Mutations in a nanobody designed against a DUF4430 domain-containing protein

The target was a DUF4430 domain-containing protein from Enterococcus.

Target sequence: MKKKWLIAVSSLIMGGVLSACSTGNDKQMADTSQAGTTTTSEAQKLLVTIEIKEDGKQLVEKNIQVPVGTSVFDALKDSFEIKDDKGFITEIDGKSQDETAGKYWMYTVNGAEATVGAKDYVLNDKDTVVFELSSM

Starting nanobody, numbered sequentially along the chain: EVQLVESGGGLVQPGGSLRLSCAASGRTYPPSMMGWFRQAPGQEREFVALIISYGGYIDYSDSAKGRFTISRDNAKNTVYLQMNSLKPEDTGVYFCAARTSSYPISTYWGQGTQVTVSS

Computed backbone of the complex, before any changes:
Amino acid sequence: MKKKWLIAVSSLIMGGVLSACSTGNDKQMADTSQAGTTTTSEAQKLLVTIEIKEDGKQLVEKNIQVPVGTSVFDALKDSFEIKDDKGFITEIDGKSQDETAGKYWMYTVNGAEATVGAKDYVLNDKDTVVFELSSM
Amino acid sequence: EVQLVESGGGLVQPGGSLRLSCAASGRTYPPSMMGWFRQAPGQEREFVALIISYGGYIDYSDSAKGRFTISRDNAKNTVYLQMNSLKPEDTGVYFCAARTSSYPISTYWGQGTQVTVSS
């Protein structure tokens, strides 16, 4: 099954805990404690594979590094020239959907059917994203 | 495997309305893409409308725009096509179609429902 980004969840939990200290000093010493942790942090990177296919044939495969918190949409946009209609991908590297033929860009992550739009899927380390252009 | 069951076709006068329904079953997750195609005798099957289960993306053929409305009830895994201002050229068999995006990518078709618009 897909793994959620543990770091993102941990950061949210840590922030929640530290907000209970919105007193007792400058403002929120929790940020100071968090700052100590973040001084060792560099941009955390995920290894993600993006595969572009058409009618079952692989056209391109890229292994990329992206920051924690990156969506499928943003990872695709960073690696390919895309067009979208309010977040729905309509073209990748000059290959556009064909409404008359019922040919559209659809995606999976780790082989699983997408249940959210590409802008709403937050990537995990070692995720494999496949965008495929095919007709109905 | 996905099973598609269409209903709602019939005979109607020009200017009339029909509502088609397509219930999808046979998977834990609904198919990502569902839509409607139609076929008149002696013609190739042509696109009418589609809807993506996530993000609300909808597309129509030029002939359907402004007269037909596609909608989806994800809880019932059912897609609807409201057809208004029907014309004789809308006559044909209307097929529901579904396509999965998970591997292997598969396309499924319903049996079709007849729509006849005659003056």

All structures and binding effects described here are model predictions, and experiments might show otherwise.

The first trial combined S32T in CDR1 with S101A in CDR3. Both serines hydrogen-bonded to target E113, S101 through the backbone. Predicted binding was essentially unchanged, and the starting design was retained. Both new residues kept a bond to E113 and touched target M106, while binder I52 lost contact with that methionine, so gains and losses may have balanced.

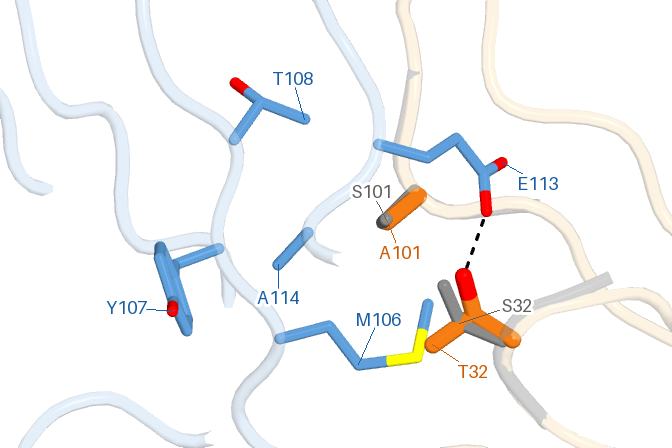
S32T and S101A near target M106 and E113, with old side chains in gray, new ones in orange and target residues in blue. The close-ups each come from a single predicted structure, whose polar contacts are dashed; the discussion ignores those that don't recur across predictions.

The second trial introduced G55D in CDR2, where the glycine made no consistent contact with the target. The mutation improved predicted binding, and this variant became the best design so far. D55 lay against target F88, and binder D59 gained packing on target Y104. With no salt bridge formed, the benefit may have come from added contact or from a loop stiffened by the loss of glycine.

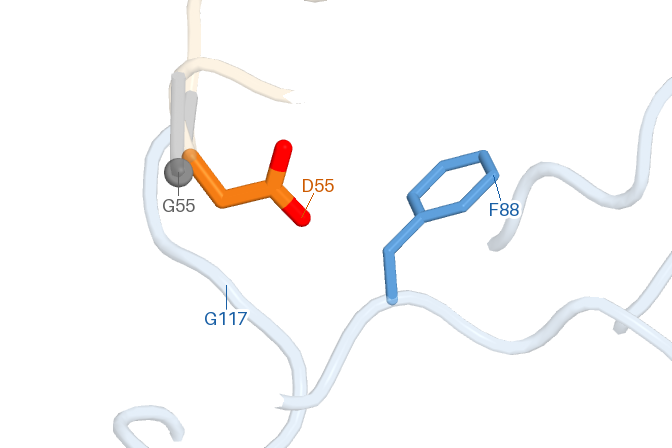
G55D with target F88 and G117.

The third trial paired S101A with P104K in CDR3. In the best design so far, S101 touched target M106 and hydrogen-bonded to target E113, whereas P104 made no lasting contact. Predicted binding remained about the same, and neither mutation was kept. A101 only grazed the target and K104 did not engage it. New backbone bonds from binder R99 to target G102 and S135 may have offset the bonds lost at E113 and S134.

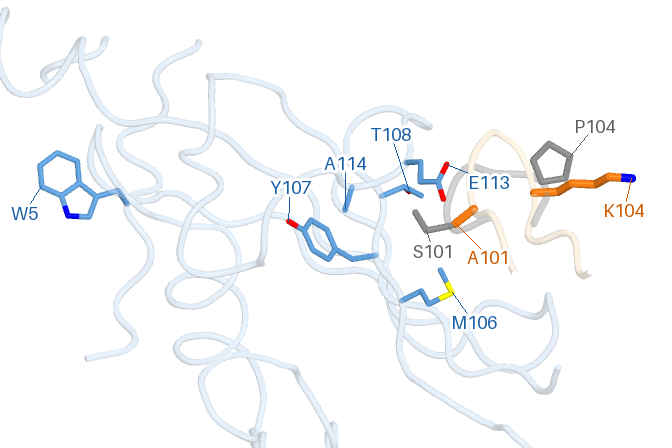
S101A and P104K with target residues including M106, T108 and E113.

In the fourth trial, M33A in CDR1 accompanied S101L. M33 rested on target Y104, M106 and M136, and S101 on M106 beside its bonds to E113. Predicted binding was greatly improved, and both mutations joined G55D in the best design so far. A33 still touched both methionines, while binder F47 now reached Y104 and binder L50 reached M136. L101 covered target M106 and T108 and retained the backbone bond to E113. Removing bulk at one position and adding it at the other probably let the hydrophobic surfaces fit more closely, although their separate contributions were not resolved.

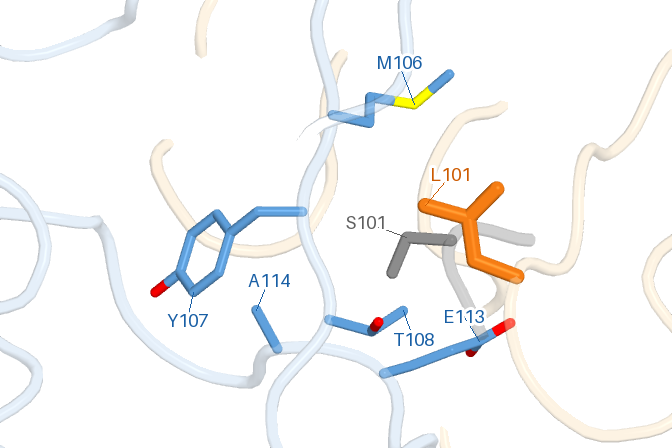
S101L with target M106, T108 and E113.

The fifth trial tested I105P at a CDR3 position that had no regular target contact in the best design so far. It left predicted binding essentially unchanged and was not adopted. The proline also stayed off the target, and the loop apparently tolerated its restricted backbone.

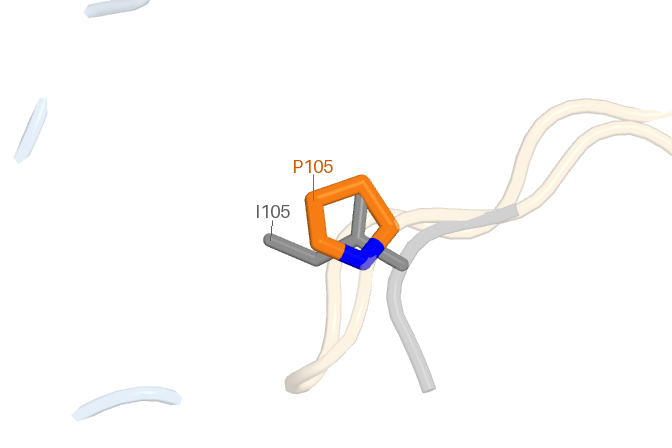
I105P, with no target residue near enough to show.

The sixth trial made R99A and S102R in CDR3. R99 hydrogen-bonded to target S134 and lay on M136, while S102 touched target E113 and formed a backbone bond with it. Predicted binding was reduced, and the pair was discarded. A99 still reached M136 but lost the S134 bond, and R102 scarcely met E113 despite their opposite charges. Either lost bond could have contributed.

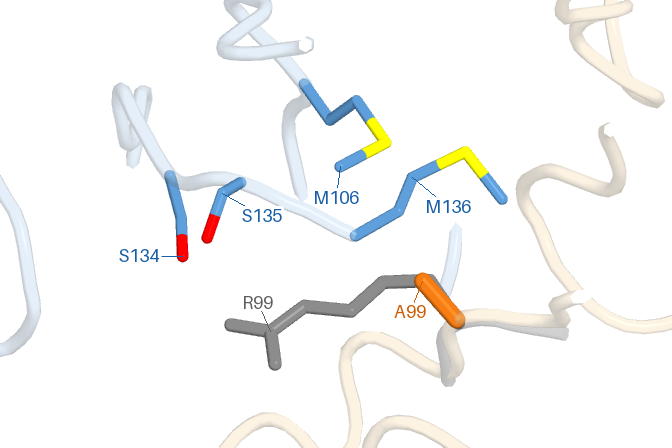
R99A with target M106, S134, S135 and M136.

The seventh trial combined Y54F in CDR2 with L101I. Y54 lay against target Y107 and the stretch from A114 to G117, with a bond between its backbone and that of G117. L101 covered target M106 and T108. A large reduction in predicted binding followed, and neither mutation was retained. Both replacements kept most of the old contacts and added others, though binder R27 lost its salt bridge to target E113. The contacts did not readily explain so large an effect, which might reflect the missing hydroxyl or isoleucine's branching near the backbone.

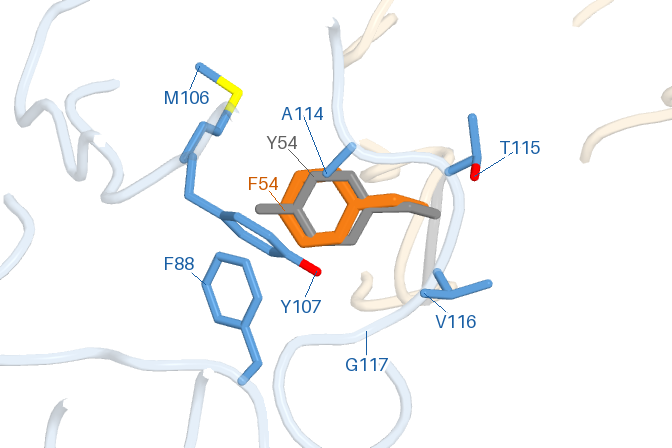
Y54F with target F88, M106, Y107 and A114 to G117.

The eighth trial introduced Y57L in CDR2. The tyrosine contacted target D85, F88 and Y104 and hydrogen-bonded to Q97. Predicted binding was strongly reduced, so Y57 stayed. Leucine reached only F88. This site appeared to need more than hydrophobicity, since tyrosine offered both a broad ring for the target's aromatic residues and a hydroxyl suited to the polar edge.

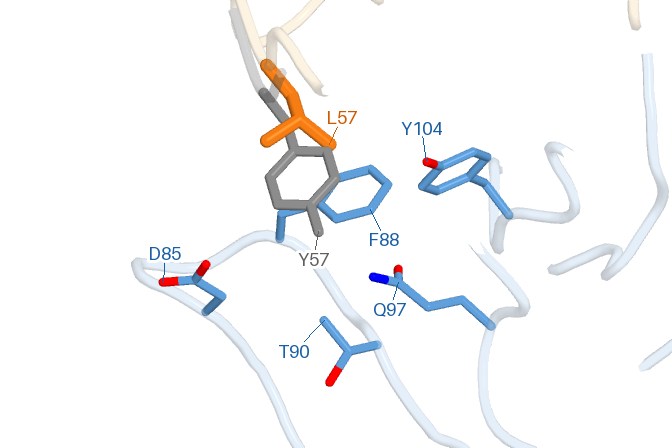
Y57L with target D85, F88, T90, Q97 and Y104.

The ninth trial joined Y54R to T100D in CDR3. Y54 occupied its site along target Y107 and A114 to G117, while T100 only brushed target E113. Together they greatly reduced predicted binding and were set aside. R54 lost contact with A114 and the backbone bond to G117. D100 placed a negative charge near E113, to which binder S102 no longer bonded. Poorer packing and charge repulsion were both plausible causes.

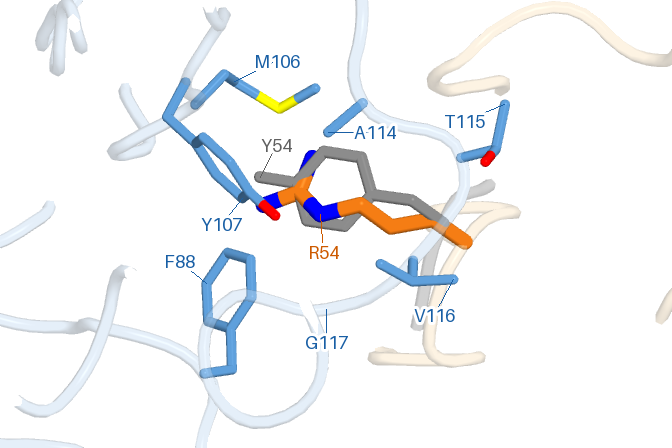
Y54R with target Y107, A114 to G117 and neighboring residues.

The tenth trial made S32A and D55N. In the best design so far, S32 lightly touched target M106 and E113, and D55 sat against target G117. Predicted binding was again much reduced, and the pair was dropped. A32 rested on E113, but N55 barely reached the target, and neighboring Y54 lost its backbone bond to G117. Aspartate may have helped position this turn, although S32A could also have been responsible.

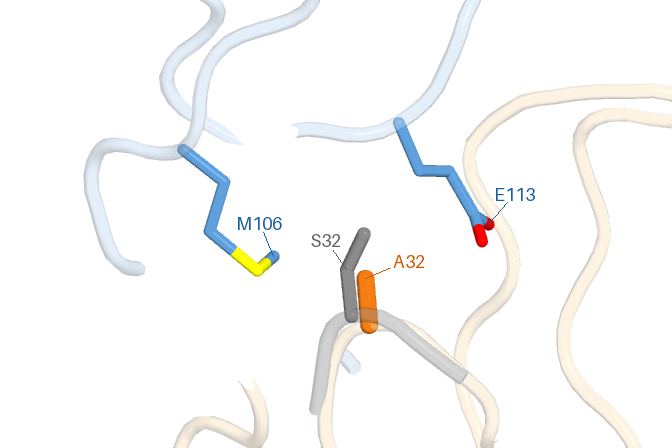
S32A with target M106 and E113.

The eleventh trial tested I58T, at a CDR2 residue without sustained target contact. Predicted binding was about the same, and the mutation was not carried forward. Threonine likewise made no contact, suggesting that this side chain mattered little despite lying between the interface residues Y57 and D59.

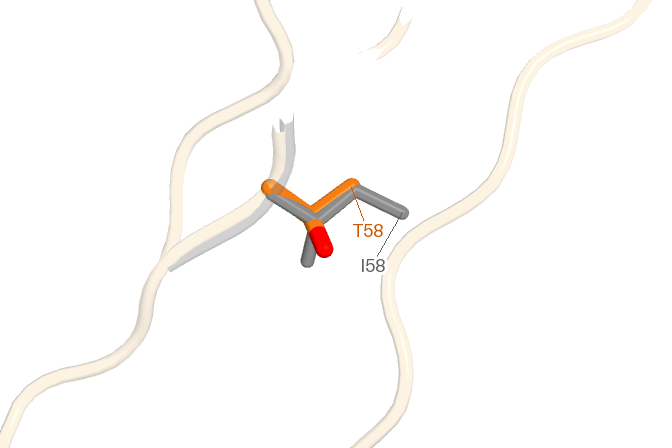
I58T, with no target residue close enough to draw.

The twelfth trial paired S32G with L50F in CDR2. S32 grazed target M106 and E113, and L50 lay on target Y104 and M136. The pair reduced predicted binding sharply and was not kept. F50 reached the same partners as leucine, but binder F47 lost target G102 and Y104, and binder A33 lost M136. The larger ring may have crowded its neighbors away, while glycine may have loosened CDR1.

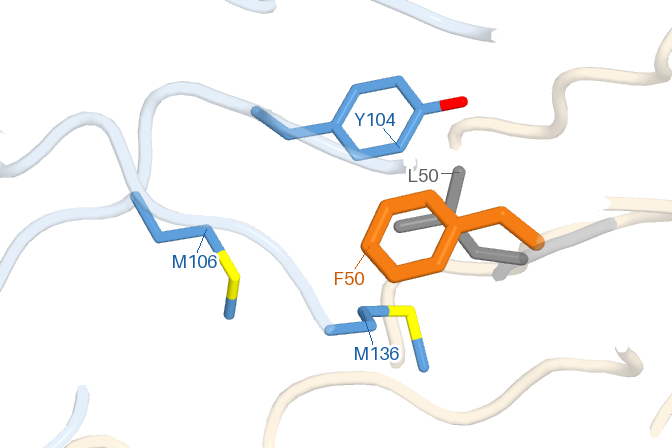
L50F with target Y104, M106 and M136.

The thirteenth trial combined D55S with R99W. D55 touched target G117, and R99 bonded to target S134 while resting on M136. Predicted binding was greatly reduced, leaving the best design so far in place. W99 spread across target M106 and S134 to M136 but lacked the hydrogen bond, and binder A33 lost both methionines. S55 made only a glancing contact with target F88. The tryptophan's bulk, the lost bond and the shorter residue at 55 could each have played a part.

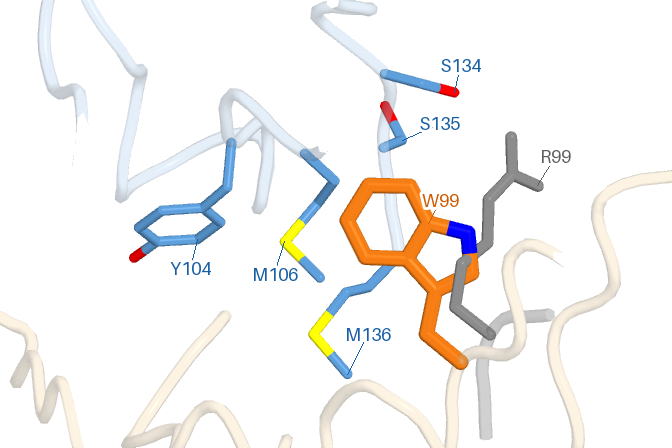
R99W with target Y104, M106 and S134 to M136.

The fourteenth trial introduced S32N alone, replacing the serine that brushed target M106 and E113. This reduced predicted binding, and serine was retained. N32 lay against E113 and hydrogen-bonded to the backbone of target A114. These added contacts did not explain the outcome, though partly burying a polar amide may have cost more than its bond returned.

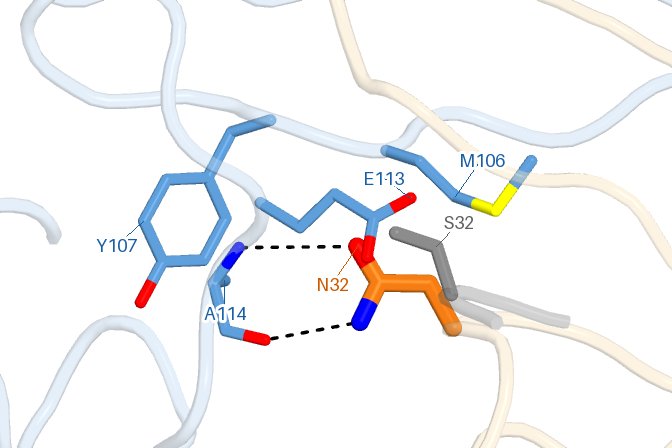
S32N with target M106, Y107, E113 and A114.

The fifteenth trial made D55E and L101I, at residues resting on target G117 and on target M106 and T108, respectively. Predicted binding was substantially reduced, and both were discarded. E55 gained packing on target F88 and a bond to the A118 backbone, and I101 added target Y107 and E113. However, binder Y54 lost its G117 backbone bond, and binder F47 left target G102 and Y104, suggesting a shifted fit. Both trials containing L101I thus fared poorly, but neither isolated it.

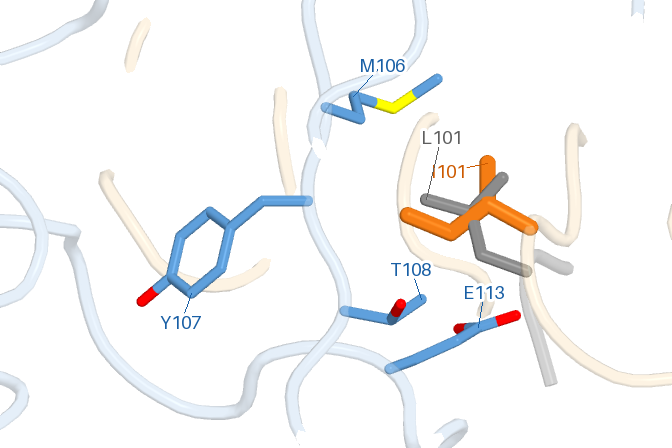
L101I with target M106, Y107, T108 and E113.

The sixteenth trial tested P30N in CDR1, where the proline just touched target E113. Predicted binding was essentially unchanged, and the mutation was not adopted. N30 skimmed target E113 and T115. Binder R27 lost its salt bridge and binder A33 its contact with target M106, which suggested that neither was indispensable.

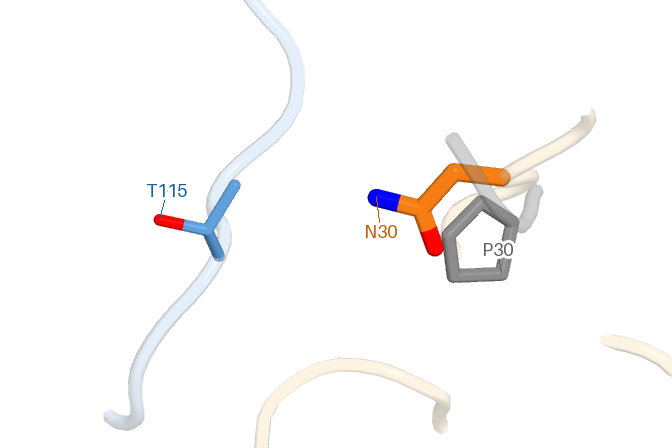
P30N with target T115.

The seventeenth trial introduced Y29F at a CDR1 position with no persistent target contact. It left predicted binding about the same and was not kept. Phenylalanine also stayed clear of the target, so the hydroxyl probably had no role at the interface.

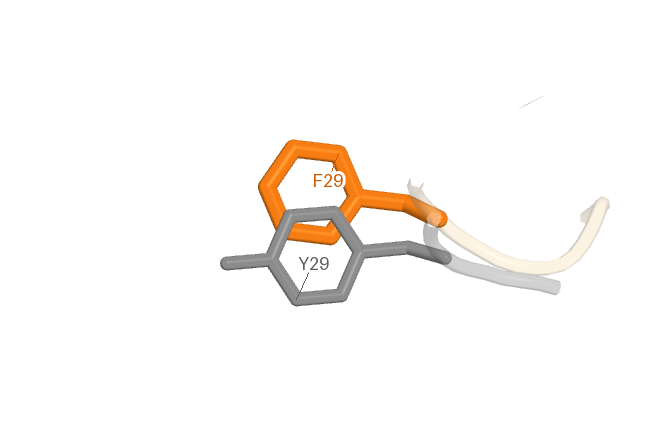
Y29F, with no target residue near enough to appear.

The best design overall came from the fourth trial and carried M33A, G55D and S101L. Its predicted binding was greatly improved over the start, and its interface was modelled with confidence.

Final nanobody sequence: EVQLVESGGGLVQPGGSLRLSCAASGRTYPPSAMGWFRQAPGQEREFVALIISYDGYIDYSDSAKGRFTISRDNAKNTVYLQMNSLKPEDTGVYFCAARTLSYPISTYWGQGTQVTVSS

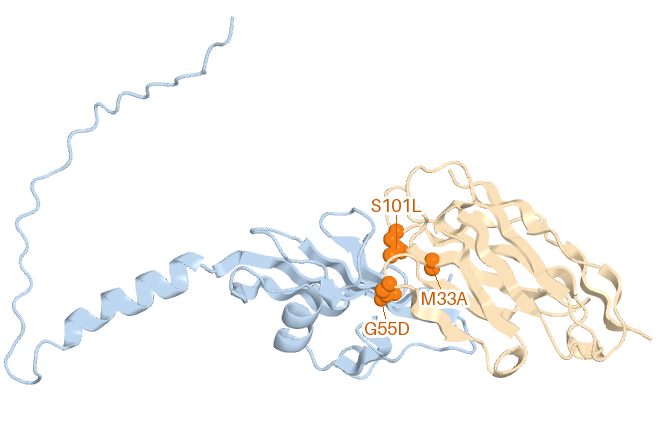
The final complex, with the target in pale blue, the binder in pale orange and side chains that differ from the start as orange spheres.

The predictions favored a close, uncrowded hydrophobic fit over target Y104, M106, T108 and M136. On the binder, this came from a small residue at 33 together with leucine at 101, supported by F37, F47, L50 and I52. The clearest single preference was for tyrosine at 57, packing on target D85, F88 and Y104 while bonding to Q97. Aspartate at 55 was favored over glycine and sat beside Y54, whose ring covered target Y107 and A114 to G117. Around these contacts, binder R99 hydrogen-bonded to target S134, and binder L101 and S102 made backbone bonds with target E113.

The predictions argued against Y57L and S32N individually. On the weaker evidence of paired mutations, they also discouraged replacing binder Y54, D55 or R99, adding bulk at 50, using isoleucine at 101, and placing an acidic residue near target E113. Binder positions 29, 30, 58 and 105 tolerated the substitutions tried. Additional contacts alone did not reliably improve predicted binding, and this target appeared to favor side chains that fitted without displacing their neighbors.